# Antibody edits at a helical face of a mycobacterial DUF732 protein

A lone aspartate sits among the valines, alanines and small polar residues of a mostly helical site on the target, a DUF732 domain-containing protein from an unclassified Mycobacterium. The binder is an antibody Fv.

Target: MSLAFAPSAAADSAGFLHAVVPTYNNVTPQQLLTAGYNACNAIRGGMNSTDATLQVQKEIGVSVPAAGDIVSAAVVHLGC

Starting Fv: VH: QITLKESGPTLVKPTQTLTLTCTVSGFSLTDYGVHWIRQPPGKALEWLGVIYYNGDTSYNAAFMSRLTITKDNSKNQVVLTMNNMDPVDTATYYCAREGKNYFNLAYWGQGTLVTVSS VL: DIQMTQSPSSLSASVGDRVTITCKASQDVNEFLAWYQQKPGKAPKLLIYDADTRETGVPDRFSGSGYGTDFTFTISSLQPEDIATYFCQQYSDYPLTFGQGTKLEIK

All structures and binding changes here are computed, not measured. Antibody residues carry H: (heavy chain) or L: (light chain), target residues have no prefix, and numbering is sequential along each chain. Each round modifies the current lead, initially the starting Fv.

## The aromatic side chains across the interface

Round 1 combines H:Y53N, H:F103Y and L:F32Y, and is predicted to bind far worse. In the current lead, H:Tyr53 lies against Ser72, Ala73 and Val76 and hydrogen-bonds to the Ala73 backbone. L:Phe32 covers Val62 and Ser63, while H:Phe103 only grazes the target. The variant cannot be placed reliably, so its contacts are unknown.

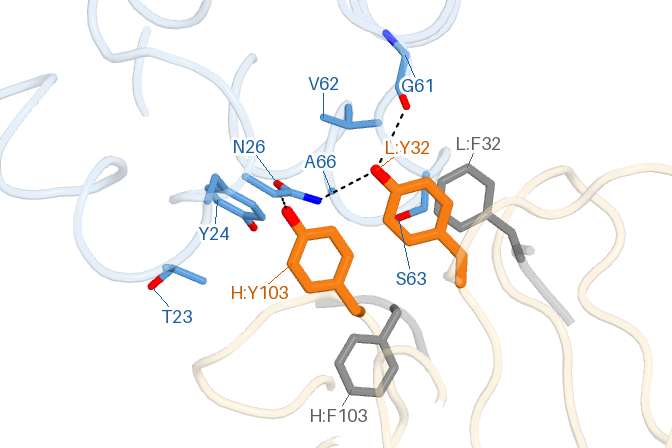
H:F103Y and L:F32Y near Tyr24, Val62 and Ser63, with old side chains in gray, new ones in orange and target residues in blue. In every panel, a dashed line is a polar contact in that particular model; the text follows the consensus of the predictions, so the two can differ.

In round 2, H:Y52M, H:Y53F and H:Y102N are predicted to weaken binding greatly. The edits remove the rings that meet Gly68 (H:Tyr52) and Tyr24 (H:Tyr102), along with the H:Tyr53 hydroxyl. No dependable pose emerges to show which loss matters.

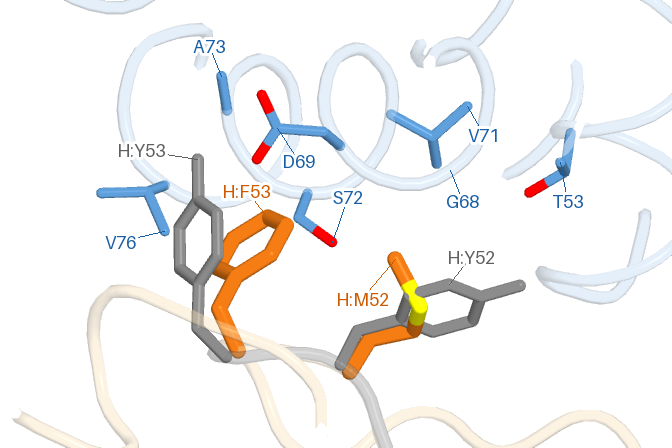
H:Y53F and H:Y52M, overlaid on the earlier pose beside Gly68, Ser72, Ala73 and Val76.

## CDR-H2, CDR-H3 and the helix face

Round 3 pairs H:D56F with H:Y102N and is predicted to bind better, becoming the current lead. H:Asp56 hydrogen-bonds to Ser49, whereas the phenylalanine rests on Ser49 and reaches Val71 and Val75, plausibly burying their nonpolar surface. Ser49 finds a new hydrogen-bond partner in the H:Thr57 backbone. H:Asn102 gives up the Tyr24 contact, so that tyrosine appears dispensable in this pairing.

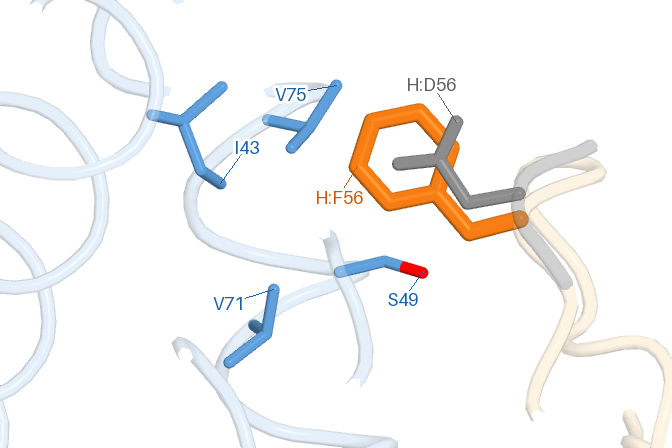
H:D56F beside Ile43, Ser49, Val71 and Val75.

With H:Y52T and H:F103P, round 4 is predicted to bind worse. In the current lead, H:Phe103 now nestles among Thr23, Tyr24, Pro65, Ala66 and the lone aspartate, Asp69; proline retains only Pro65. H:Thr52 loses Gly68 and merely brushes Asp69. The antibody shifts and trades several contacts, perhaps because the smaller side chains no longer brace it.

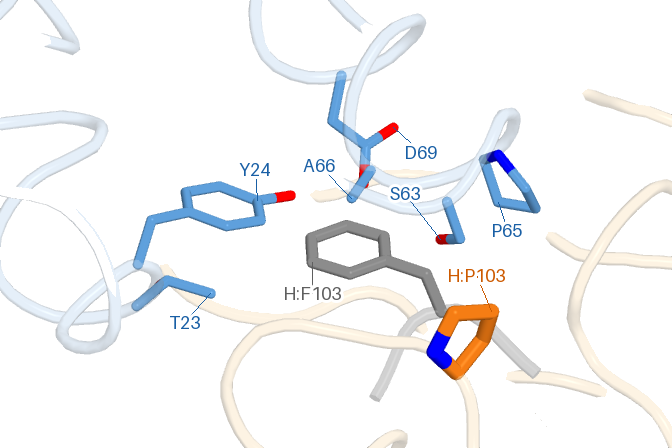
H:F103P with Thr23, Tyr24, Pro65, Ala66 and Asp69.

Round 5 introduces H:Y53I, L:T53E and L:D93G, which are predicted to strengthen binding greatly and are carried forward. Isoleucine exchanges the tyrosine's hydrogen bond for packing across Ser72, Ala73 and Val76, and H:Tyr52 gains Asp69 and Ser72. Hydrogen bonds to Ser49, Thr50 and Ser72 also disappear, suggesting that close fit outweighs them. L:Glu53 makes no lasting contact and L:Gly93 only skims Val64, but either may share the credit.

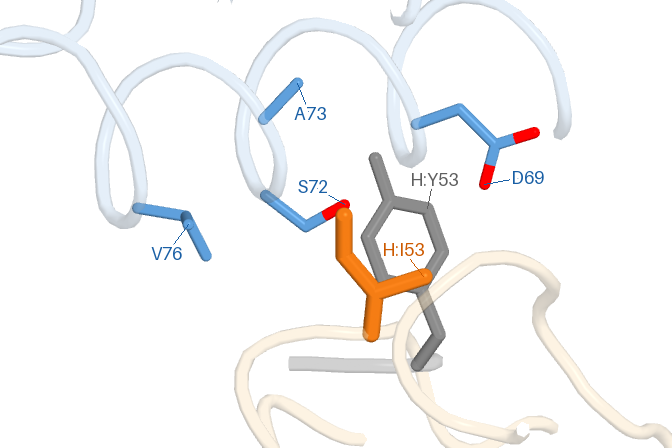
H:Y53I against Asp69, Ser72, Ala73 and Val76.

The round 6 edits, H:F56Q, H:F103W and L:F32L, are predicted to weaken binding sharply. Each replaces a phenylalanine seated on the target, and the variant's placement is uncertain. Glutamine may be too polar for Val71 and Val75, tryptophan too bulky beside Tyr24, or leucine a poorer cover for Val62.

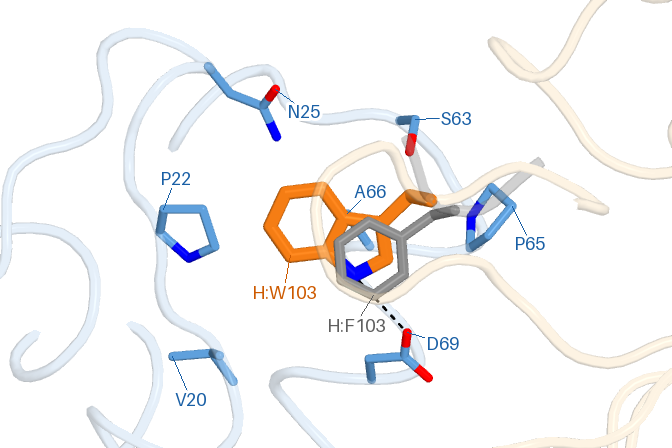
H:F103W near Pro22, Pro65, Ala66 and Asp69.

## The surface around Gly68, Asp69 and Ser72

Round 7 makes H:Y52S, H:E98Y and L:Y94M, and is predicted to bind much worse. Replacing H:Glu98 removes a negative charge near Asp69, which could help in principle. However, the H:Tyr52 ring on Gly68, Asp69 and Ser72 goes too, as does the L:Tyr94 ring on Val64 and Pro65. No trustworthy pose results.

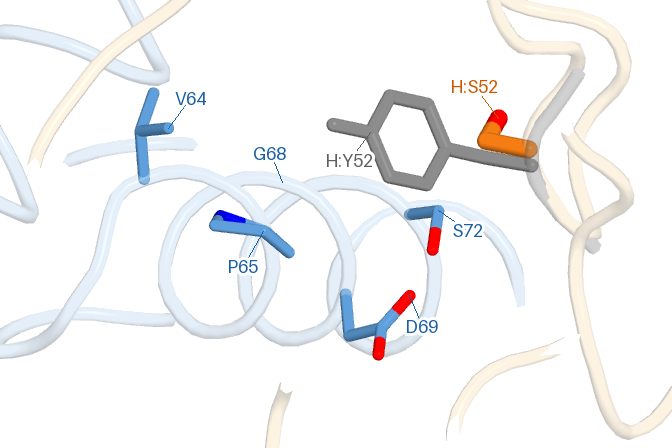
H:Y52S, superposed on the earlier pose near Gly68, Asp69 and Ser72.

H:Y52T, H:I53V and H:T57H, in round 8, are predicted to weaken binding severely. Two side chains lying along the helix shrink, while one at the edge of Ser49 grows. The new contacts are unresolved, but threonine is probably a poor substitute for a flat ring over the open backbone at Gly68.

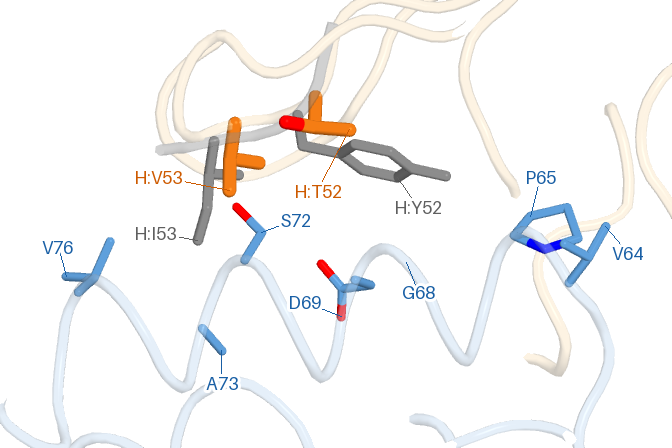
H:Y52T and H:I53V alongside Gly68, Asp69, Ser72, Ala73 and Val76.

Round 9, comprising H:I53Y, H:K100S and L:F32Y, is predicted to bind far worse. The hydrogen bonds lost in round 5 return, L:Tyr32 adds one to the Gly61 backbone, and position H:100 stays marginal. Meanwhile H:Tyr52 loses its packing against Asp69 and Ser72. This again suggests that polar contacts do not compensate for a poorer fit on the helix.

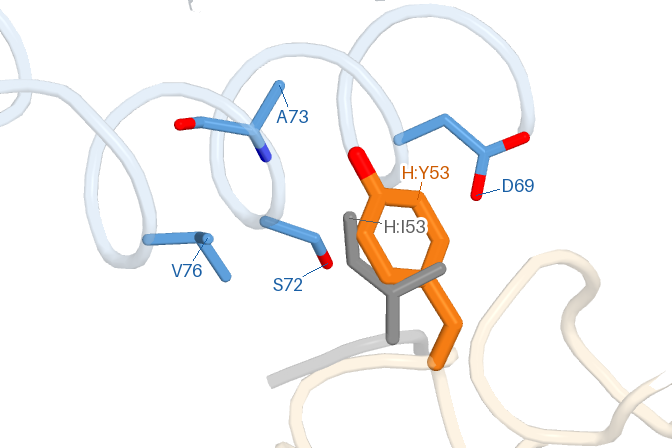
H:I53Y next to Asp69, Ser72, Ala73 and Val76.

## CDR-L3 and the flanks of the site

In round 10, H:F103I, L:S92Y and L:G93L are predicted to weaken binding. L:Tyr92 keeps the backbone hydrogen bond to Gln57 and adds a main-chain one with Val64, while L:Leu93 makes only glancing contact. The likelier cause is H:Ile103, which holds none of the phenylalanine's contacts between Tyr24 and the helix.

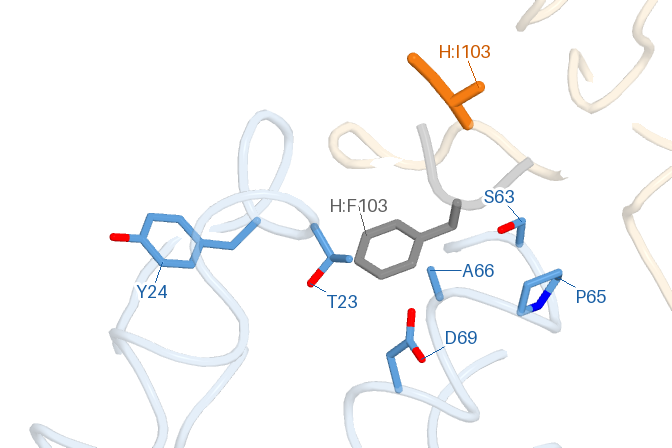
H:F103I with Thr23, Tyr24, Pro65, Ala66 and Asp69.

Round 11 brings H:S58D, L:E55H and L:S92Q; it is predicted to bind better and becomes the current lead. Where H:Ser58 scarcely reaches Thr50, aspartate forms a hydrogen bond, its carboxylate being a good acceptor. L:Gln92 preserves the backbone bond to Gln57, and L:His55 has no stable contact. The Thr50 bond is the visible gain, although its contribution is not isolated.

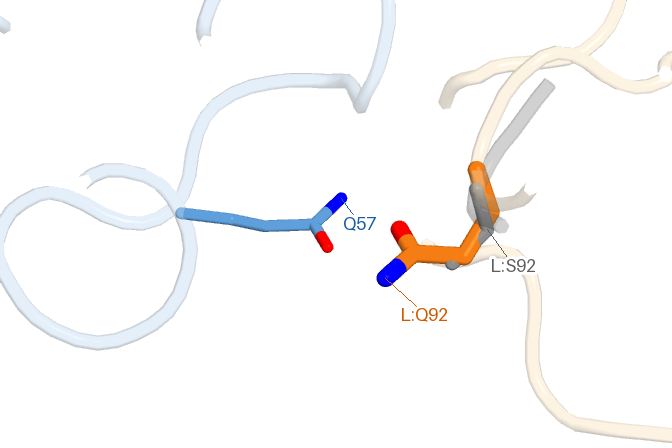
L:S92Q beside Gln57.

## The helix near Val76 and the Gln57 edge

The round 12 variant, with H:I53W, L:Q92M and L:Y94L, is predicted to bind far worse. It has no credible pose. Tryptophan may crowd the surface that isoleucine fits at Ala73 and Val76, and leucine lacks the ring that covers Val64 and Pro65.

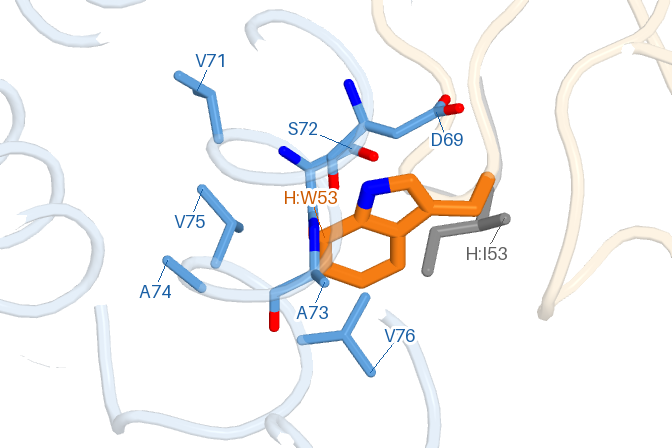
H:I53W, laid onto the earlier pose by Ser72, Ala73 and Val76.

Round 13 applies H:I53D, H:D58L and L:Q92L, which are predicted to weaken binding greatly. The complex cannot be modelled with confidence, but the chemistry looks mismatched: a charge replaces the nonpolar partner of Ala73 and Val76, and a leucine side chain cannot hydrogen-bond to Thr50.

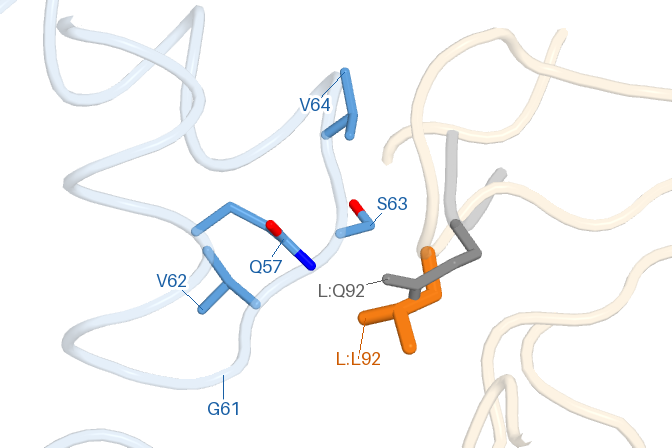
L:Q92L near Gln57, Val62, Ser63 and Val64.

H:I53Y, H:F56D and L:Q92S restore starting residues in round 14, and the result is predicted to bind much worse. Hydrogen bonds form to Ala73, Ser49 and Ser72, and the Gln57 bond persists. Yet H:Asp56 does not cover Val71 and Val75, and H:Asn54 also leaves Val75, so lost nonpolar burial is a plausible cause.

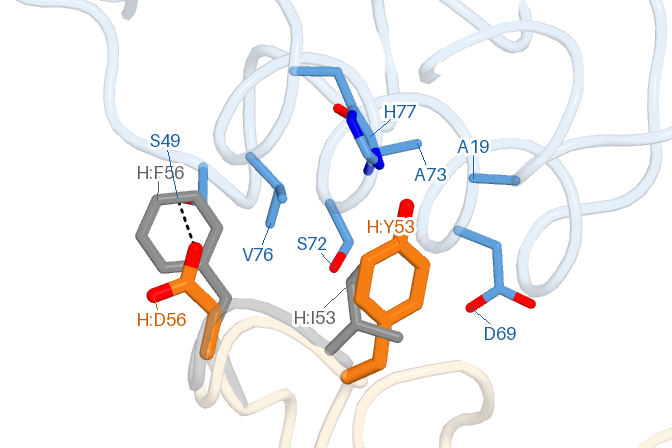
H:I53Y and H:F56D with Ser49, Ser72, Ala73 and Val76.

Round 15 joins H:N54K, H:F103I and L:Q92L, and is predicted to bind worse. H:Asn54 lies on Ser72 and Val75; in a shifted pose, the lysine hydrogen-bonds to His77 and takes over Ser72, Ala73 and Val76 from H:Ile53. H:Ile103 again disengages, and L:Leu92 loses the Gln57 bond. The new contacts apparently fail to offset these losses.

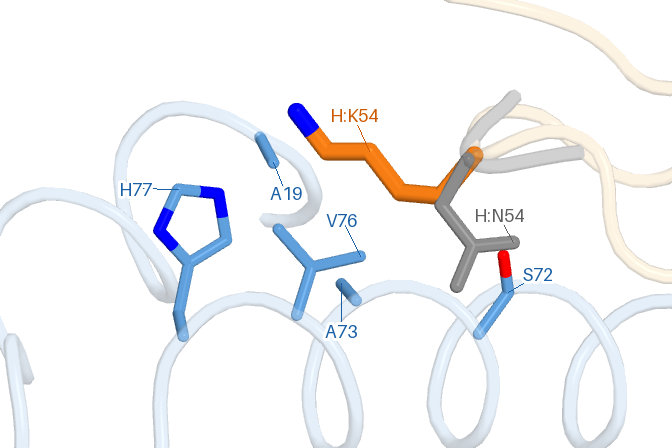
H:N54K near Ser72, Ala73, Val76 and His77, with the previous binder overlaid on the new pose.

## The whole interface

The best design is that of round 11, which has a confidently modelled interface and is predicted to bind far better than the start. It carries H:Y53I, H:D56F, H:S58D, H:Y102N, L:T53E, L:E55H, L:S92Q and L:D93G.

Final Fv: VH: QITLKESGPTLVKPTQTLTLTCTVSGFSLTDYGVHWIRQPPGKALEWLGVIYINGFTDYNAAFMSRLTITKDNSKNQVVLTMNNMDPVDTATYYCAREGKNNFNLAYWGQGTLVTVSS VL: DIQMTQSPSSLSASVGDRVTITCKASQDVNEFLAWYQQKPGKAPKLLIYDADERHTGVPDRFSGSGYGTDFTFTISSLQPEDIATYFCQQYQGYPLTFGQGTKLEIK

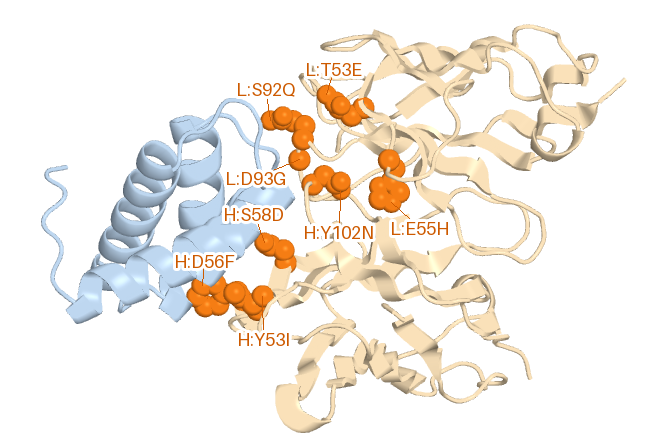
The final complex, with the target in pale blue, the binder in pale orange and side chains changed from the start as orange spheres.

The predictions favor close, largely nonpolar coverage of the helix, though every preference is inferred from combined edits. In CDR-H2 this means tyrosine at H:52 over Gly68, isoleucine at H:53 against Ala73 and Val76, asparagine at H:54 by Ser72, and phenylalanine at H:56 on Val71 and Val75. Phenylalanine at H:103 bridges Tyr24 and the helix, while L:Phe32, L:Tyr91 and L:Tyr94 cover Val62 through Pro65. Hydrogen bonds suit the flanks, where H:Asp58 meets Thr50 and the L:92 backbone meets Gln57.

The predictions disfavor replacing the rings at H:52 or H:103 with smaller groups, putting polar side chains at H:53 or H:56, making H:53 aromatic, and trading helix packing for extra hydrogen bonds.